Scientist: The target is an XRE family transcriptional regulator from Rhodococcus hoagii, or possibly one domain of it: MAYAIRLRRDELEHHMAAAGMTQQKDLAAAMHMSEPAISRALNHGRFGEGFIAGLLGAFPSLAFEDFFEIVAEERRYTVRQAAQRLGAPEAWYTEQLIAGVLPGRMIRSQWWLTERDIAACVDRLANSSRS

The starting minibinder is: SEREDYLLNVLYDAVSDFQQLLQRGEGRYLRRDYQRARRRIRRLGGSRRWYRILDDIYPIFQVLYELNIEDYEEVVEAIFDFLDSL

Here is the predicted structure of the unmutated complex.
């Protein structure tokens, strides 16, 4: 499991508004960064230590946790990958997902499964062998 | 330079657009967004190096679409990691 830093964009926008910063250029000036670098952080979630330090420097009364959260990055699995890992038919797994029997999420016409979702399937398969 | 930052953003925007097209099953529009990115490089006065980087990236997305690669999100993340290194 890997960890990542995610920007709390709504919190940043709130603090910008409170400080009278109505545009990204105002934030860029306060942070001593280019507007494109700010745009990459806000629009693509791509930023480094300079962005973190610059943001905390521009808002010295606020802490890291006011702007950022640490999240566990979950690996995404397809139905085929999950089914292959479990030795189960892909079509069966898809039917369980559609029926809502097994956990998963549909994103842009593709099922996305996590390690936890696969573990839930394992638990059901273990129990179903007795019924 | 500030111009190079804007050119770098063209690449980030293009990769994000390509990713969204794959996520939506709209890979038939990859060429349209590629051409748009090329026009942005031209408007910014980008050198051949910037066109070359885009031309290295775009065929990867064509392959991901045409071959219906299942784990394309891992490849897309690697491309973003590459852009971070520029």
């Amino acid at each position: 499991m890997a960890y990542a830093i995610r920007l709390r964009r709504d919190e940043l926008e709130h603090h910008m508004a409170a400080a009278g910063m109505t545009q990204q250029k105002d934030l860029a000036a306060a942070m001593h960064m280019s507007e494109p670098a700010i745009s990459r952080a806000l629009n693509h979630g791509r930023f480094g230590e300079g962005f973190i330090a610059g943001l905390l420097g521009a808002f010295p009364s606020l802490a890291f946790e006011d702007f950022f959260e640490i999240v566990a990055e979950e690996r995404r699995y397809t139905v085929r990958q999950a089914a292959q890992r479990l030795g189960a038919p892909e079509a069966w797994y898809t039917e369980q997902l559609i029926a809502g029997v097994l956990p998963g999420r549909m994103i842009r016409s593709q099922w996305w499964l996590t390690e936890r979702d696969i573990a839930a399937c394992v638990d059901r398969l273990a129990n179903s062998s007795r019924s | 330079s500030e111009r190079e930052d804007y050119l770098l953003n063209v690449l980030y925007d293009a990769v994000s657009d390509f990713q969204q097209l794959l996520q939506r099953g709209e890979g038939r529009y990859l060429r349209r967004d590629y051409q748009r990115a090329r026009r942005r490089i031209r408007r910014l006065g980008g050198s051949r190096r910037w066109y070359r980087i885009l031309d290295d990236i775009y065929p990867i997305f064509q392959v991901l679409y045409e071959l219906n690669i299942e784990d394309y999100e891992e490849v897309v993340e690697a491309i973003f990691d590459f852009l971070d290194s520029l």

Where do they meet?

Colleague: The binder's first helix lies against the target's Ser34, Pro36, Arg40 and His44. Its fourth helix and the preceding loop reach the target's Arg46, Arg75, Arg76 and Arg80, so the site is rich in positive charge. All structures and outcomes here are computed predictions, untested by experiment.

Scientist: The first candidate has D5E and F80W. The binder's Asp5 touches the target's Ser34, Pro36 and Arg40, while its Phe80 rests on the target's Arg46. What happens?

Colleague: It ranks better and becomes the parent. Glu5 gives up the hydrogen bond to Ser34 but keeps the other contacts, including a salt bridge to Arg40. Trp80 may offer Arg46 a broader aromatic face, though either change could be responsible.

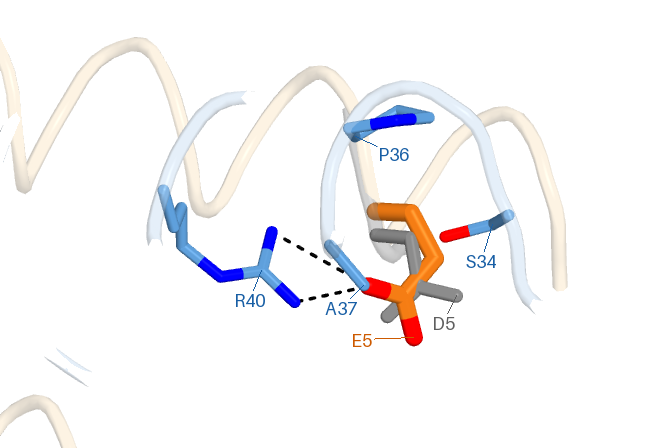
D5E beside the target's Ser34, Pro36 and Arg40, with the old side chain gray, the new one orange and target residues blue. Throughout, dashed lines are the polar contacts of just the one model drawn; the discussion ignores those that don't recur across predictions.

Scientist: What about E5A with Q23R? Glu5 holds that salt bridge, and the binder's Gln23 lies against the target's Arg108.

Colleague: This ranks worse. Ala5 keeps its Pro36 contact and backbone hydrogen bond to Arg40, but cannot form the salt bridge. Arg23 only grazes Arg108, a like charge. Both could cost something.

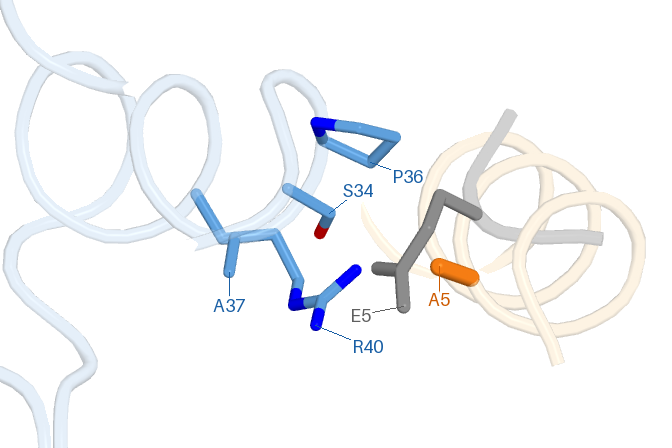
E5A near the target's Pro36 and Arg40.

Scientist: Next come N9Y and R24V. The binder's Asn9 nestles against the target's Pro36 and Arg40, hydrogen bonding to the proline's backbone and to the arginine. Its Arg24 just brushes the target's Arg108.

Colleague: The candidate ranks far worse, with no reliable placement on the target. Tyrosine probably cannot fit where a small amide makes those bonds, although Val24 may contribute.

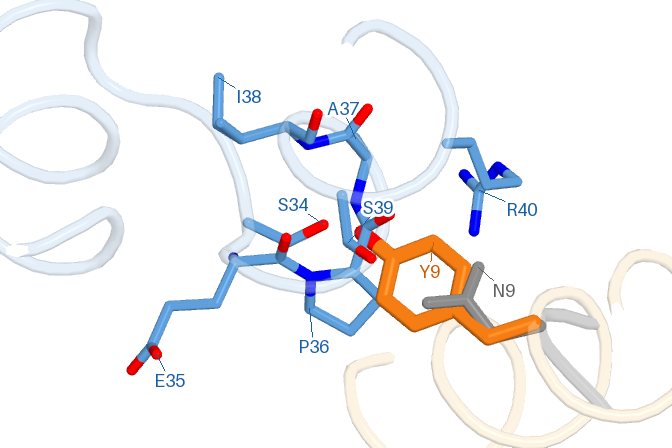
N9Y laid onto the parent's pose, by the target's Pro36 and Arg40.

Scientist: And E5K with R24N, replacing the binder's salt bridge to Arg40 and its glancing contact with Arg108?

Colleague: Far worse than the parent, and the binding pose is uncertain. Lys5 would bring positive charge up to the target's Arg40, a plausible penalty that can't be separated from the effect of Asn24.

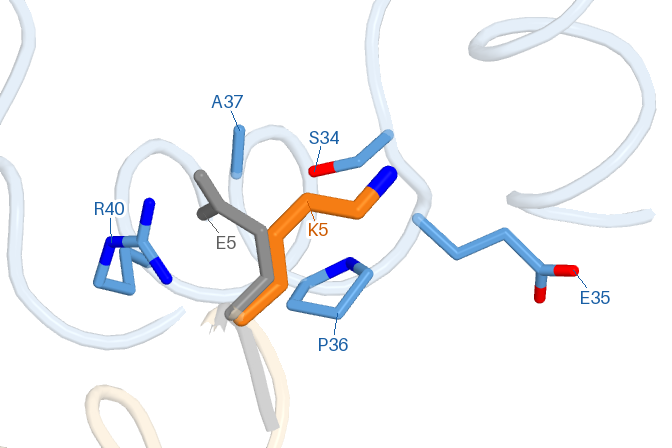
E5K overlaid on the parent's pose, near the target's Pro36 and Arg40.

Scientist: Suppose the changes are E5D and N9D, where both old residues touch the target's Pro36 and Arg40?

Colleague: The ranking falls a long way, and no dependable pose emerges. The starting design docks with Asp5, so suspicion falls on Asp9. Aspartate is asparagine's size but lacks the amide hydrogens to donate to a backbone carbonyl such as Pro36's.

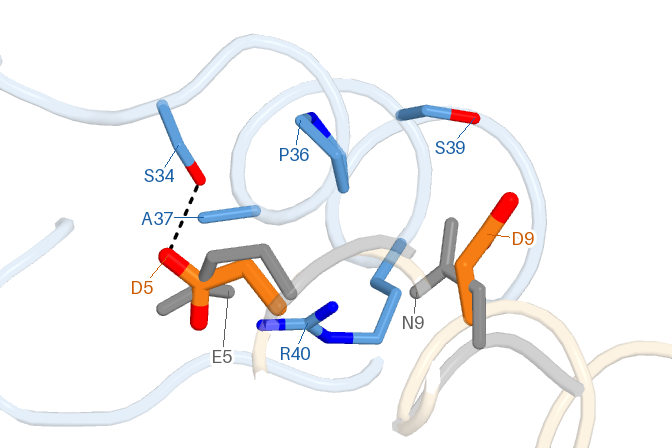
E5D and N9D with the target's Pro36 and Arg40.

Scientist: How about Q23N and E70D? The binder's Gln23 touches the target's Arg108, and in this parent its Glu70 sits near a like charge, the target's Glu90.

Colleague: The ranking is essentially unchanged, so the parent stays. Neither shorter side chain keeps a stable target contact, which suggests the old ones add little in this pose.

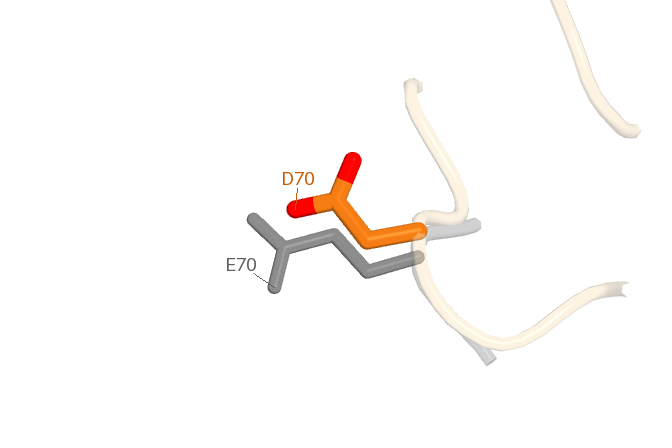
E70D, with the parent laid onto the new pose and no target residue close enough to draw.

Scientist: Take N9Q and Y12F. Asn9 makes its hydrogen bonds to Pro36 and Arg40, and the binder's Tyr12 lies across the target's Arg40, His44 and Arg46.

Colleague: Conservative as they look, they rank far worse and leave the pose in doubt. Glutamine's extra carbon may misplace the amide, or the tyrosine hydroxyl may matter.

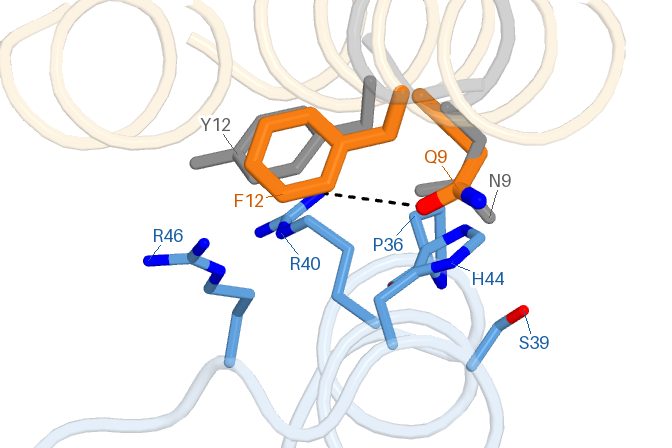
N9Q and Y12F among the target's Pro36, Arg40, His44 and Arg46.

Scientist: What do D13K and D84L do? The binder's Asp13 hydrogen bonds to the target's His44, and its Asp84 pairs with the target's Arg46.

Colleague: They give a far worse ranking, without a trustworthy complex. Removing two carboxylates and adding a lysine probably suits this positive surface poorly.

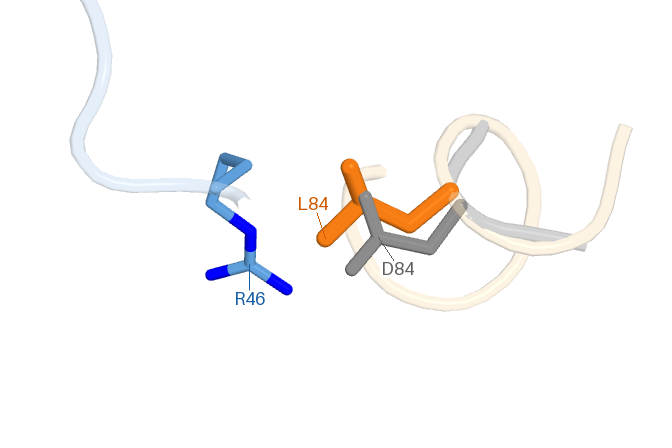
D84L placed on the parent's pose, beside the target's Arg46.

Scientist: Then L8E and D81Y? The binder's Leu8 leans on the target's Arg40, and its Asp81 forms a salt bridge with the target's Arg46.

Colleague: This also ranks far worse, with no convincing pose. An acid near Arg40 sounds attractive, but leucine may supply needed nonpolar packing, and Tyr81 cannot replace the charge pair.

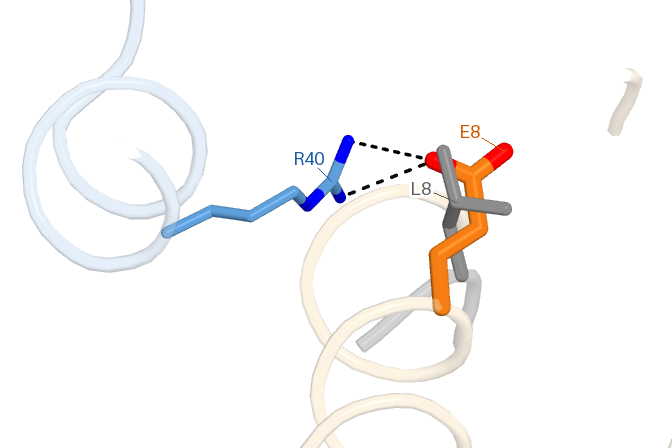
L8E next to the target's Arg40.

Scientist: Consider Y12K and D13T. Tyr12 covers the target's Arg40, His44 and Arg46, and Asp13 bonds to that histidine.

Colleague: The pair ranks far below the parent and finds no secure position. Lysine would put a positive charge between arginines in place of a ring, and threonine may not preserve the histidine bond.

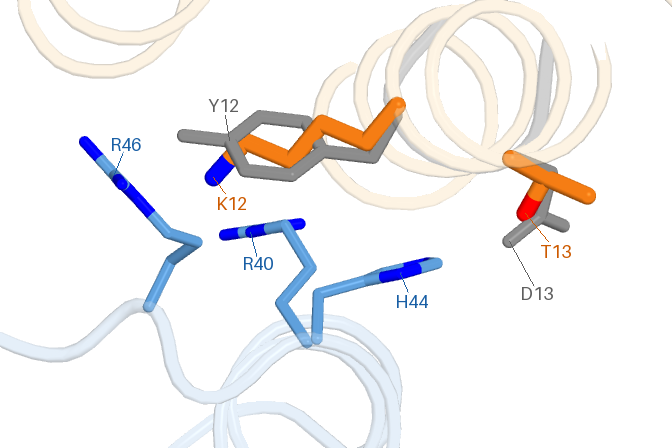
Y12K and D13T superimposed on the parent's pose, by the target's Arg40, His44 and Arg46.

Scientist: And Y6D with N9D? The binder's Tyr6 and Asn9 both contact the target's Pro36, with Asn9 also holding Arg40.

Colleague: Far worse again, and the docking is unresolved. Asp6 removes a ring from against the proline, while Asp9 removes the amide. Every replacement of Asn9 so far has this result, though always alongside another change.

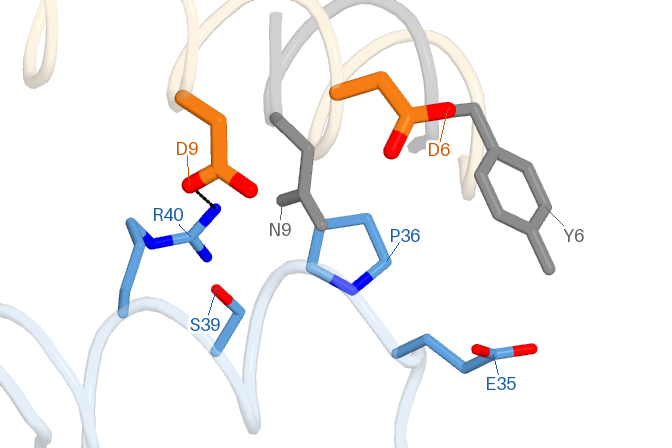
N9D and Y6D near the target's Pro36 and Arg40.

Scientist: What of E70W and E73D? The binder's Glu70, in the loop, is near the target's Glu90, and its Glu73 has no lasting contact in this parent.

Colleague: This one ranks better and takes over as parent. The pose shifts, and Trp70 settles against the target's Tyr77, Gln81, Gln84 and Arg85, with a backbone hydrogen bond to Gln81. Asp73 forms a salt bridge to the target's Arg75 and a hydrogen bond to Gln81. The binder's Gln23, Asn68 and Tyr72 also pick up the target's Thr78, Gln84 and Gln81, respectively. Together the changes seem to anchor a second patch.

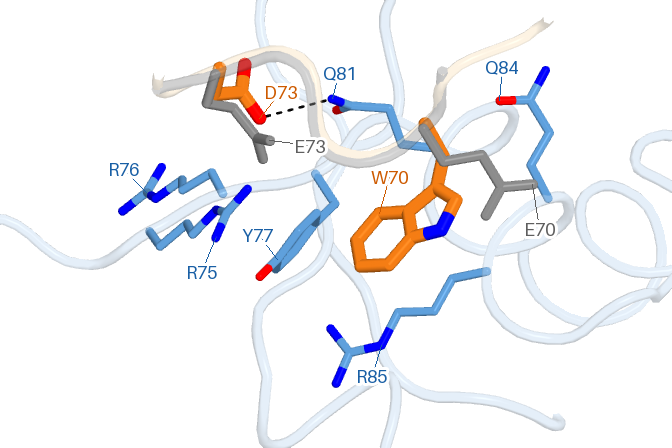
E70W and E73D, with the old binder laid onto the new pose, among the target's Arg75, Tyr77, Gln81, Gln84 and Arg85.

Scientist: Now E2M and I69V, where neither binder residue consistently touches the target?

Colleague: The result ranks worse. Met2 reaches the target's Ser34 and Pro36, while Val69 still makes no stable contact. However, the binder's Gln23 loses Thr78, its Asn68 loses Gln84, and its Asp73 loses Arg75. Perhaps Ile69 helps shape the loop, and the new packing doesn't make up for those losses.

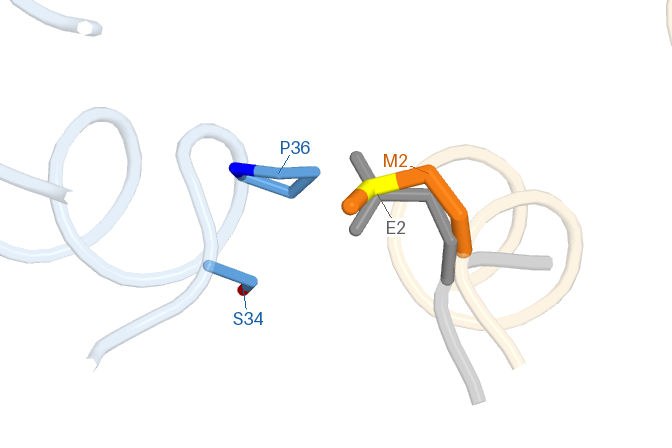
E2M by the target's Ser34 and Pro36.

Scientist: How do N68Q and E74P fare? The binder's Asn68 hydrogen bonds to the target's Gln84, and its Glu74 has no regular partner here.

Colleague: They rank better, and both carry forward. Gln68 keeps the bond to Gln84, and Pro74 only skims the target's Arg75, so the contacts don't explain the gain. Proline might stiffen the start of the fourth helix.

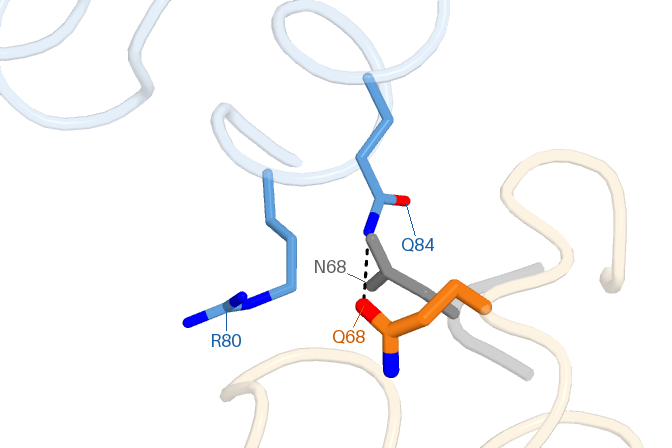
N68Q near the target's Arg80 and Gln84.

Scientist: What follows from Y72D and D73N? The binder's Tyr72 rests on the target's Gln81, and its Asp73 bonds to both Arg75 and Gln81.

Colleague: A far worse ranking. The pose moves, and although Asp72 gains a salt bridge to the target's Arg76, Asn73 holds on to nothing. The binder's Trp70 loses its Tyr77 packing and backbone bond to Gln81, and its Gln23 leaves Thr78. One new charge pair apparently cannot replace that network.

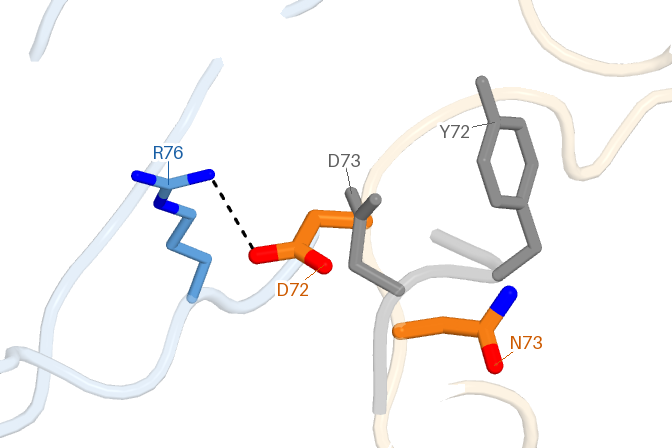
D73N and Y72D beside the target's Arg76, with the parent laid onto the new pose.

Scientist: And Y6R with R24K? Tyr6 sits on the target's Pro36, and Arg24 now lightly touches the target's Arg80 and Gln110.

Colleague: That ranks far worse, with no credible pose. Arg6 trades an aromatic ring for positive charge near an already positive site. Still, every candidate changing Arg24 loses its pose too, so that residue may matter more than its contacts suggest.

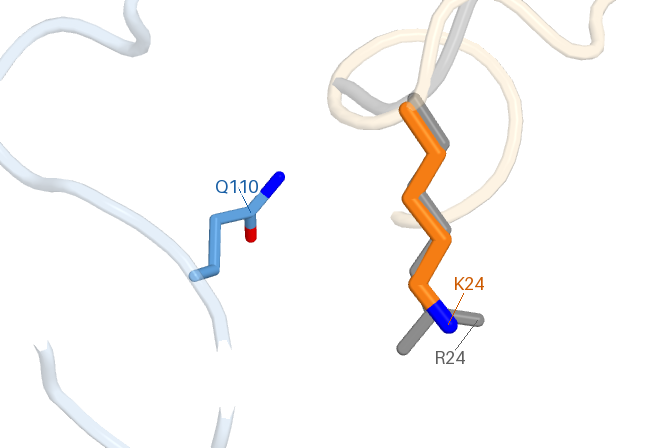
R24K laid onto the parent's pose, near the target's Gln110.

Scientist: Which design is best overall?

Colleague: The one combining D5E, N68Q, E70W, E73D, E74P and F80W, which ranks far better than the start and has a confidently predicted interface: SEREEYLLNVLYDAVSDFQQLLQRGEGRYLRRDYQRARRRIRRLGGSRRWYRILDDIYPIFQVLYELQIWDYDPVVEAIWDFLDSL

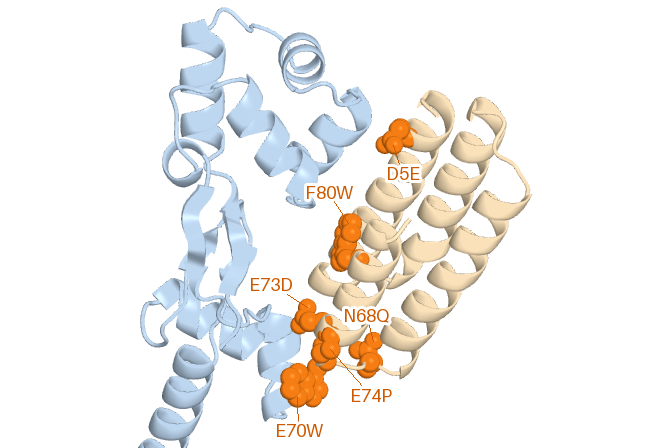
The final complex, with the target pale blue, the binder pale orange and changed side chains as orange spheres.

Scientist: So what does this target want from a binder?

Colleague: On the binder's first helix, the predictions favor an acid at position 5 and leucine at 8 for the target's Arg40, with the small amide of Asn9 bridging Pro36 and Arg40. They also favor tyrosines at 6 and 12 for packing, and Asp13 for the target's His44. The target's Arg46 takes the binder's Trp80 and acids at 77, 81 and 84.

At the second patch, they favor the binder's Trp70 and Tyr72 packed around the target's Gln81, an amide at 68 for its Gln84, and acids at 71 and 73 for its Arg75, with proline at 74 alongside.

Since the changes come in pairs, individual roles remain inferences. The predictions argue against replacing Asn9, adding positive charge near the target's arginines, removing the acids and rings that meet them, or assuming that a residue with little contact is free to change.